The target is a bacterial glycosyl transferase family 28 C-terminal domain-containing protein.

Target sequence: MKILVTVGTTRFDSLIKYIDETFADSAIEFTFQIADGKYEPINFPFFTFNSEIDTYYNESDIVVCHAGAGTIYKLLGINKKTIIVPNTERTDNHQLDIADYMGTRGYAITVKDFSLLAEAIRKVTETELISFEKHDFDKTREIMLFSLGELDN

Starting nanobody, numbered sequentially along the chain: QVQLQESGGGLVQAGGSLRLSCTVSGRTSSRRALGWFRQAAGKGREFVAAMSLGDGSTYHTDSVKGRFTISKDSAKNTMYLQMNSLKPEDTAVYYCAHFFRPQLRGTLPESFNWGQGTQVTVSS

Predicted structure:
Amino acid sequence: MKILVTVGTTRFDSLIKYIDETFADSAIEFTFQIADGKYEPINFPFFTFNSEIDTYYNESDIVVCHAGAGTIYKLLGINKKTIIVPNTERTDNHQLDIADYMGTRGYAITVKDFSLLAEAIRKVTETELISFEKHDFDKTREIMLFSLGELDN
Amino acid sequence: QVQLQESGGGLVQAGGSLRLSCTVSGRTSSRRALGWFRQAAGKGREFVAAMSLGDGSTYHTDSVKGRFTISKDSAKNTMYLQMNSLKPEDTAVYYCAHFFRPQLRGTLPESFNWGQGTQVTVSS
Repeated sequence: MKILVTVGTTRFDSLIKYIDETFADSAIEFTFQIADGKYEPINFPFFTFNSEIDTYYNESDIVVCHAGAGTIYKLLGINKKTIIVPNTERTDNHQLDIADYMGTRGYAITVKDFSLLAEAIRKVTETELISFEKHDFDKTREIMLFSLGELDN
Repeated sequence: QVQLQESGGGLVQAGGSLRLSCTVSGRTSSRRALGWFRQAAGKGREFVAAMSLGDGSTYHTDSVKGRFTISKDSAKNTMYLQMNSLKPEDTAVYYCAHFFRPQLRGTLPESFNWGQGTQVTVSS
């Protein structure tokens, strides 16, 4: 089973370190996209940024991502099995709102406590997630951009 | 994280032998490999030999099979490349490397740790 962990453009060292250390003996094949992270993974391969990251999305069985609106929309738009982990190193509540919305609606699994990641990985493979429709995408995008202050300041 | 220090390079006549050493310090993983790459002047870096840290399996590129042997002394955290029957075309800078086998999309350069390199020159 192949899992991509992607953190977007801003480091999420606590998540990367937790997974690298906790799943060291697992049969799961993790790959990390770490942005400007300072923690260097020991047990799994990693990269900083890749312009062809969509290929990584397609080749992975599961994607664990930060609560970035752009990343979430791409993954759900291709019906990728997605686990959303809000970046706890930020104080911005907008990313938590996006993560909670997607999790509550059953589009993805939202994980706020790293200790629940192993269960979330098992559950996302066994559970029928709700498909993210194009019209839901357009409507949800507008709500999320508003929440990020991009539509109304 | 991982530091690699090569030694044992030098000048040798064709048909001669050299033994390269790579001392490894820092944290590693059974999912990684230690190996040797080489780069001849004006060419790209090419794979020579590797050993898996998980099961000890060894791999050699075709051009060095039967002439080069990779081994490890775990007590000393040192990897060796025994190079026999050296040819002028083996002339290169030899790099010790600590890396992962490809998982999703081939080699991930950021995941490589490299030594400084040691020059091997084989004269005719």

All structures and effects on binding here are a model's predictions, not measurements.

## Candidate 1

Is the nanobody with A33L, P102S and Q103N a poorer binder than the starting design? No, it is predicted to bind far better, and all three edits carry forward.

In CDR3, Q103 hydrogen-bonds to target K2 and T31 and rests on P45. The shorter N103 gives this up, and neighbouring L104 leaves the target too. S102 grazes target P45, while position 33 in CDR1 makes no lasting contact either way. Meanwhile, binder R31 gains a hydrogen bond to the backbone of target I28, binder L108 meets target Y56, and binder E110 settles against target T48. Removing a rigid proline may let CDR3 reseat itself, but no single edit can be credited.

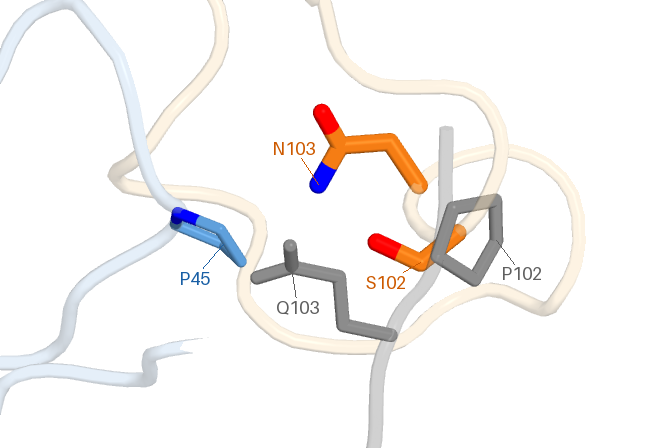
Q103N and P102S near target P45, with the old binder laid onto the new pose, old side chains gray, new ones orange and target residues blue. In every panel, a dashed line is a polar contact in that particular model; some don't hold up in repeat predictions, and the text doesn't count them.

## Candidate 2

How would R27F, H98Y and S102A change engagement with the target? They are predicted to weaken it severely, and are dropped.

In the running best, R27 of CDR1 forms a salt bridge with target D20, hydrogen-bonds to Y39 and lies against I42. Binder H98 also touches target I42. The variant has no reliable pose. Phenylalanine cannot supply arginine's polar bonds, and tyrosine may crowd position 98, though neither explanation is tested separately.

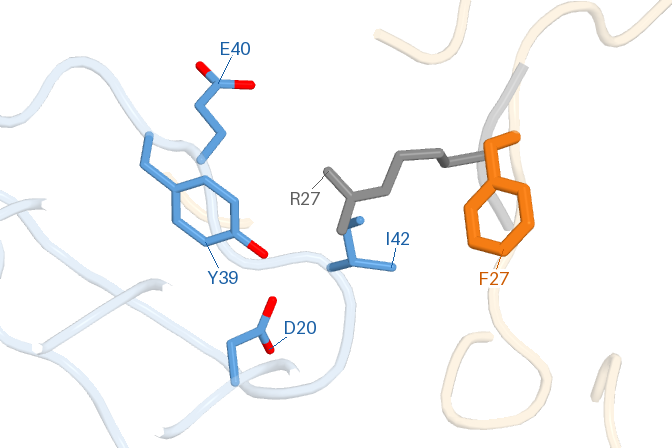
R27F beside target D20, Y39, E40 and I42.

## Candidate 3

What verdict do T107D and L108T earn? Favourable: predicted binding goes up, and both join the running best.

In CDR3, L108 lies against target P45, F47 and Y56, whereas T108 sits on P45 and F46. D107 brushes target Y56, where T107 has no lasting contact, and binder S111 loses touch with target P45. The compact threonine may fit closer to the target's strand, although the aspartate could also contribute.

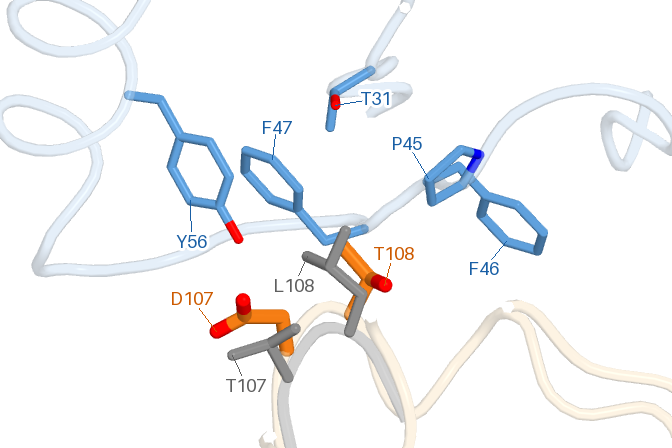
L108T and T107D near target P45, F46, F47 and Y56.

## Candidate 4

Is the interaction likely to be reinforced by R32I, F100W and T108L? No, it is likely to be badly undermined, so the running best stands.

R32 in CDR1 hydrogen-bonds to the backbone of target P41 and I42, which isoleucine's side chain cannot do. F100 in CDR3 covers target N43, F44 and P45, where tryptophan may be too large. The variant cannot be placed with confidence. Earlier designs accommodate L108, so suspicion falls mainly on the other two edits.

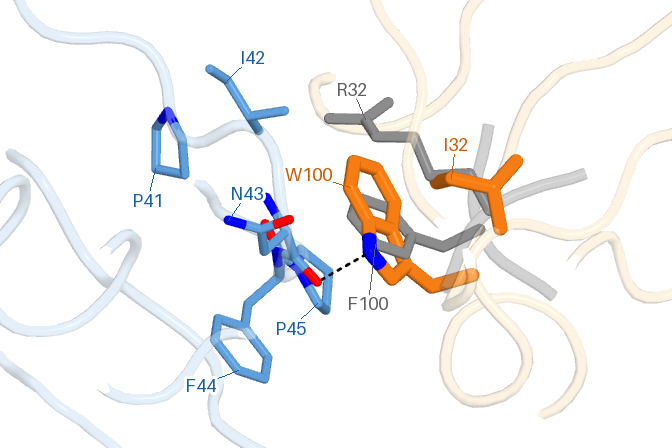
F100W and R32I along target P41 to P45.

## Candidate 5

If P109E is introduced, does binding go down? No, predicted binding holds about steady, and P109 stays.

Neither residue at this CDR3 position makes lasting contact with the target, which probably explains why the added charge matters so little.

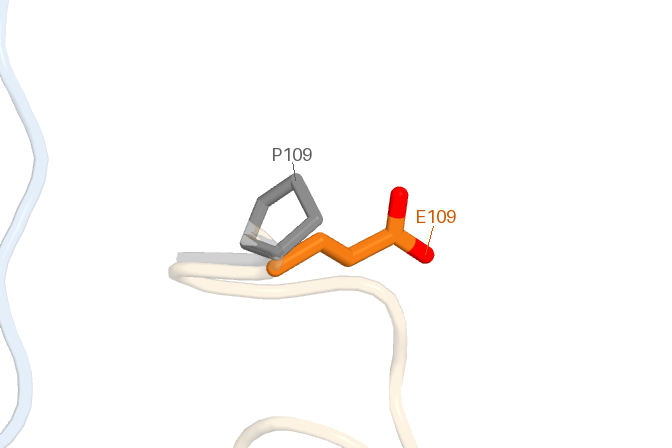
P109E, with no target residue close enough to draw.

## Candidate 6

Do R31L, S102I and S111M help, hurt or do neither? They hurt predicted binding greatly, and none is kept.

R31 in CDR1 hydrogen-bonds to the backbone of target A24 and S26 and leans on N43 and F44. Leucine has no donors to replace those bonds. In CDR3, S111 bonds to the backbone of target F46, while S102 only skims P45. With no dependable pose for the variant, this candidate alone cannot apportion the loss.

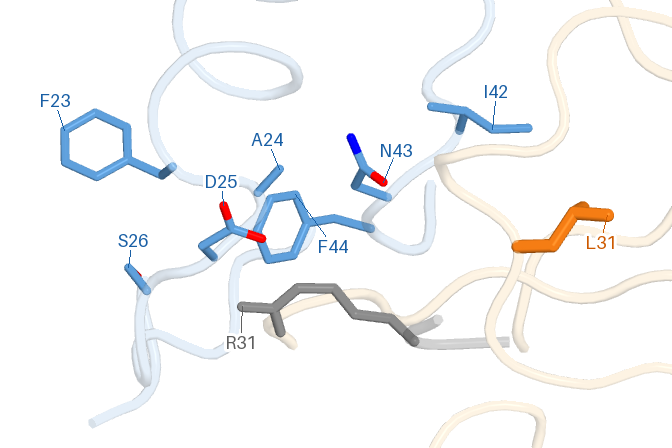
R31L near target A24, S26, N43 and F44, with the variant laid onto the earlier design's pose.

## Candidate 7

Is the variant with S111M alone a poorer binder than the running best? Yes, it is predicted to be far poorer, and is set aside.

Serine nestles against target F46 and hydrogen-bonds to its backbone. Methionine is longer and has no hydroxyl, and no convincing pose emerges. The site seems to need a small polar residue, and this edit could by itself account for candidate 6.

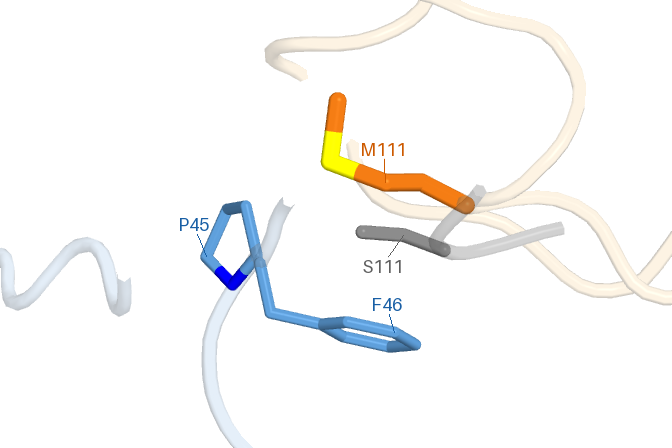
S111M beside target P45 and F46.

## Candidate 8

How would R27Y, S29K and T108S change engagement? They are expected to weaken it sharply, and are discarded.

R27 now only grazes target E21 and I42, but its CDR1 neighbour S29 fits against I42 and N43 and hydrogen-bonds to N43. A long lysine may not fit there. S108 also lacks threonine's methyl group beside target P45 and F46. The variant's pose is uncertain, and the effects cannot be separated.

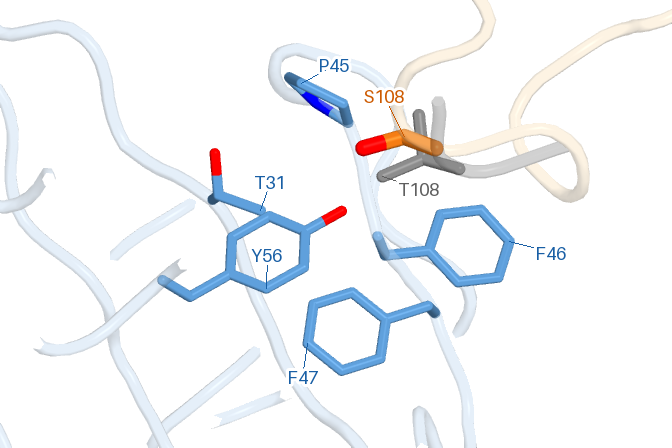
T108S near target P45, F46 and F47.

## Candidate 9

What is the verdict on S111N? Unfavourable: predicted binding goes down, so serine stays.

Asparagine keeps the hydrogen bond to the backbone of target F46 and adds contact with P45. However, binder E110 loses its hydrogen bonds to target T48, and binder T108 leaves target P45. Even a modestly larger polar side chain appears to displace its neighbours.

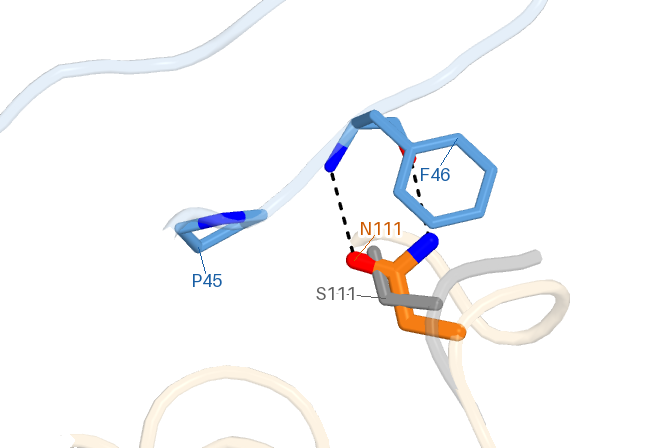
S111N beside target P45 and F46.

## Candidate 10

Is S29L likely to reinforce the interaction? No, it is likely to undermine it heavily, and S29 is retained.

Leucine might seem a natural partner for hydrophobic target I42, yet the variant finds no trustworthy pose. It cannot make serine's hydrogen bond to target N43 and probably needs more room than is available, a problem the lysine in candidate 8 may share.

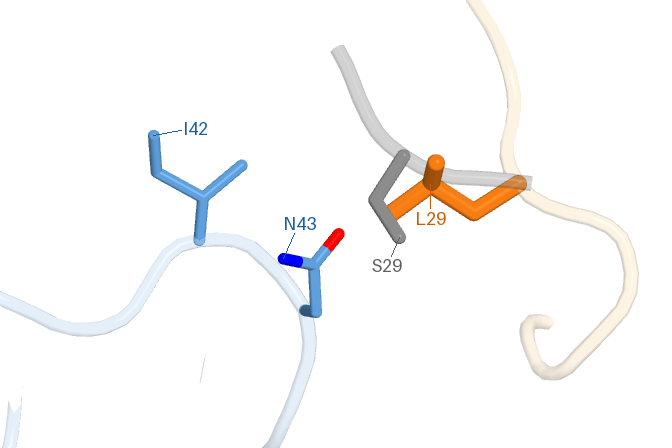
S29L beside target I42 and N43.

## Candidate 11

With H98R, F100Y and N113D in CDR3, does binding go down? Yes, predicted binding drops steeply, and the running best is unchanged.

Y100 keeps phenylalanine's contacts with target N43, F44 and P45 and adds hydrogen bonds to the backbone of I42 and F44. Binder S111 also regains target P45. R98 loses histidine's light touch on target I42, and position 113 has no lasting contact before or after. These contacts do not explain the loss; burying a hydroxyl or altering the loop's charges might.

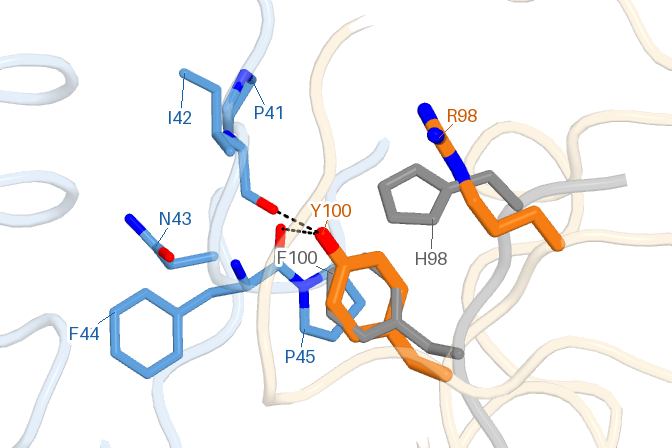
F100Y and H98R along target P41 to P45.

## Candidate 12

Does F112I help, hurt or do neither? It helps predicted binding, and becomes part of the running best.

Neither side chain makes lasting contact with the target, so contacts offer no explanation. Isoleucine may influence how CDR3 presents the adjacent E110 and S111.

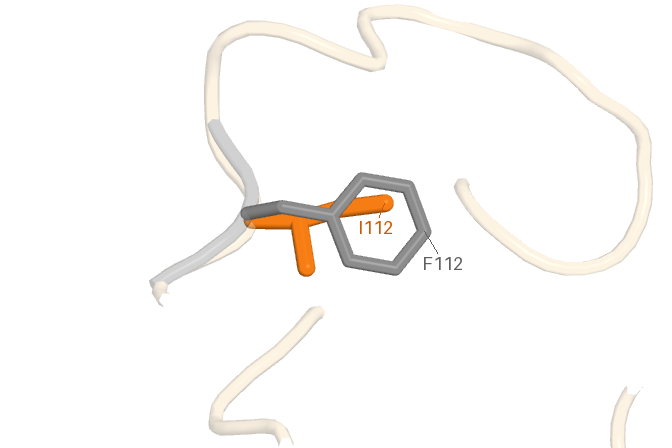
F112I, with no target residue near enough to show.

## Candidate 13

Is the variant with R27K, R32E and T108D a poorer binder than the running best? Yes, far poorer by prediction, and it goes no further.

No credible pose is found. K27 keeps the positive charge beside target I42, but E32 replaces arginine's donors with an acid likely to repel the backbone carbonyls of target P41 and I42. D108 puts a charge where threonine meets the nonpolar target P45 and F46. Either acid could be responsible.

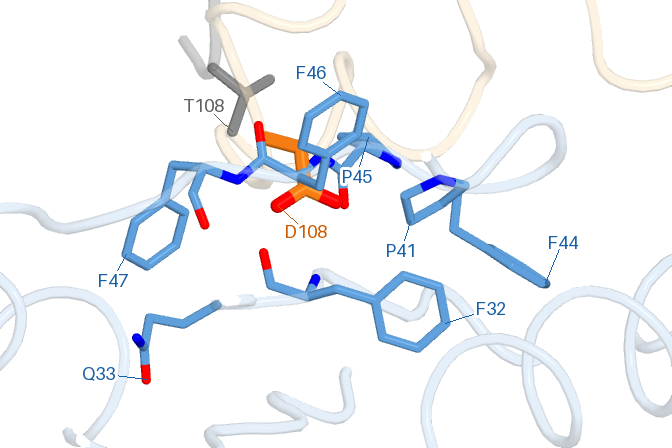
T108D near target F44, P45, F46 and F47, with the variant laid onto the earlier design's pose.

## Candidate 14

How would E110G change engagement? It weakens predicted engagement, so E110 remains.

This CDR3 glutamate lies against target F47 and T48 and hydrogen-bonds to both the side chain and backbone of T48. Glycine merely brushes target F46. Losing that polar anchor is the likely cost.

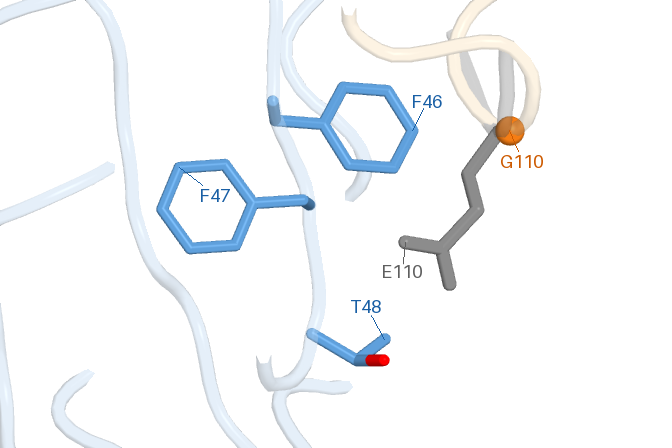
E110G beside target F46, F47 and T48.

## Candidate 15

What verdict do E110F and S111R receive? Very unfavourable: predicted binding falls a long way, and both are rejected.

F110 spreads over target T31, P45, F46, F47 and Y56, R111 forms a salt bridge with target E40, and binder P109 reaches target F47 and Y56. But the bonds to target T48 vanish, position 111 bonds to target F46 only through its backbone, and binder T108 leaves target P45 and F46. The new contacts apparently cannot compensate for the disturbed arrangement.

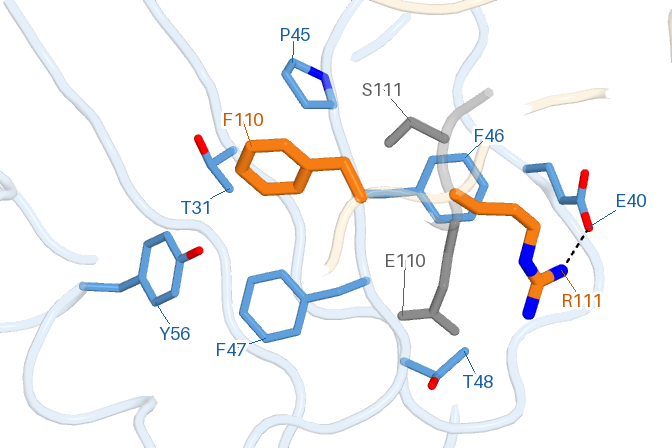
E110F and S111R near target E40, F46, F47, T48 and Y56.

## Candidate 16

Is S111K likely to reinforce the interaction? No, it is likely to be greatly undermined, and the edit is left out.

Lysine still touches target F46, but a backbone-to-backbone hydrogen bond replaces the one from serine's side chain. Binder T108 loses target P45 and F46, and binder E110 loses target F47. As with the other replacements here, extra bulk seems to unseat the loop.

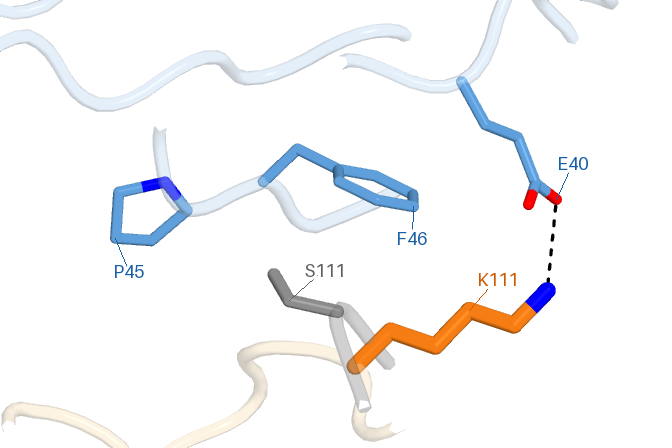
S111K near target E40, P45 and F46.

## What the target wants

The overall best is candidate 12, carrying A33L, P102S, Q103N, T107D, L108T and F112I. It is predicted to bind far better than the start, with a confidently modelled interface.

Final sequence: QVQLQESGGGLVQAGGSLRLSCTVSGRTSSRRLLGWFRQAAGKGREFVAAMSLGDGSTYHTDSVKGRFTISKDSAKNTMYLQMNSLKPEDTAVYYCAHFFRSNLRGDTPESINWGQGTQVTVSS

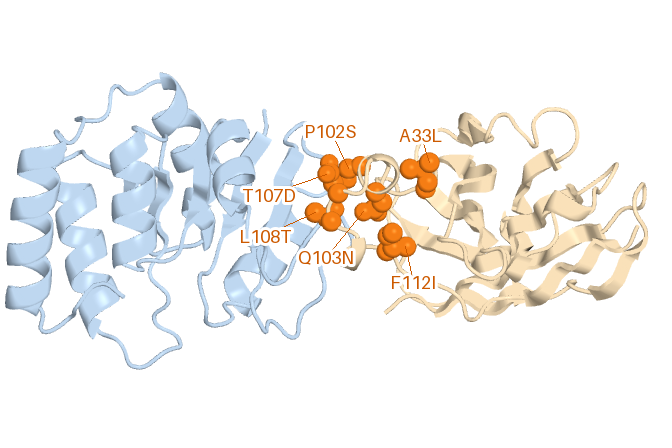
The final complex, with the target pale blue, the binder pale orange and side chains that differ from the start as orange spheres.

The predictions favour a binder that follows target P41 to T48 and hydrogen-bonds to its exposed backbone. In CDR1, that means a small polar S29 at target N43, and arginines at 31 and 32 as donors to the backbone around target A24 to I28 and P41 to N43. In CDR3, it means an aromatic F100 over target N43 to P45, a compact T108 on P45 and F46, E110 bonding to T48, and a small S111 bonding to F46. Binder R27 and H98 add contact with target I42.

Single edits support S29, E110 and S111 most directly, along with isoleucine at 112; the other preferences rest on contacts and combined edits. The predictions disfavour bulk at 29 or 111, removing the glutamate at 110, and trading the existing hydrogen bonds for broader packing or a new salt bridge.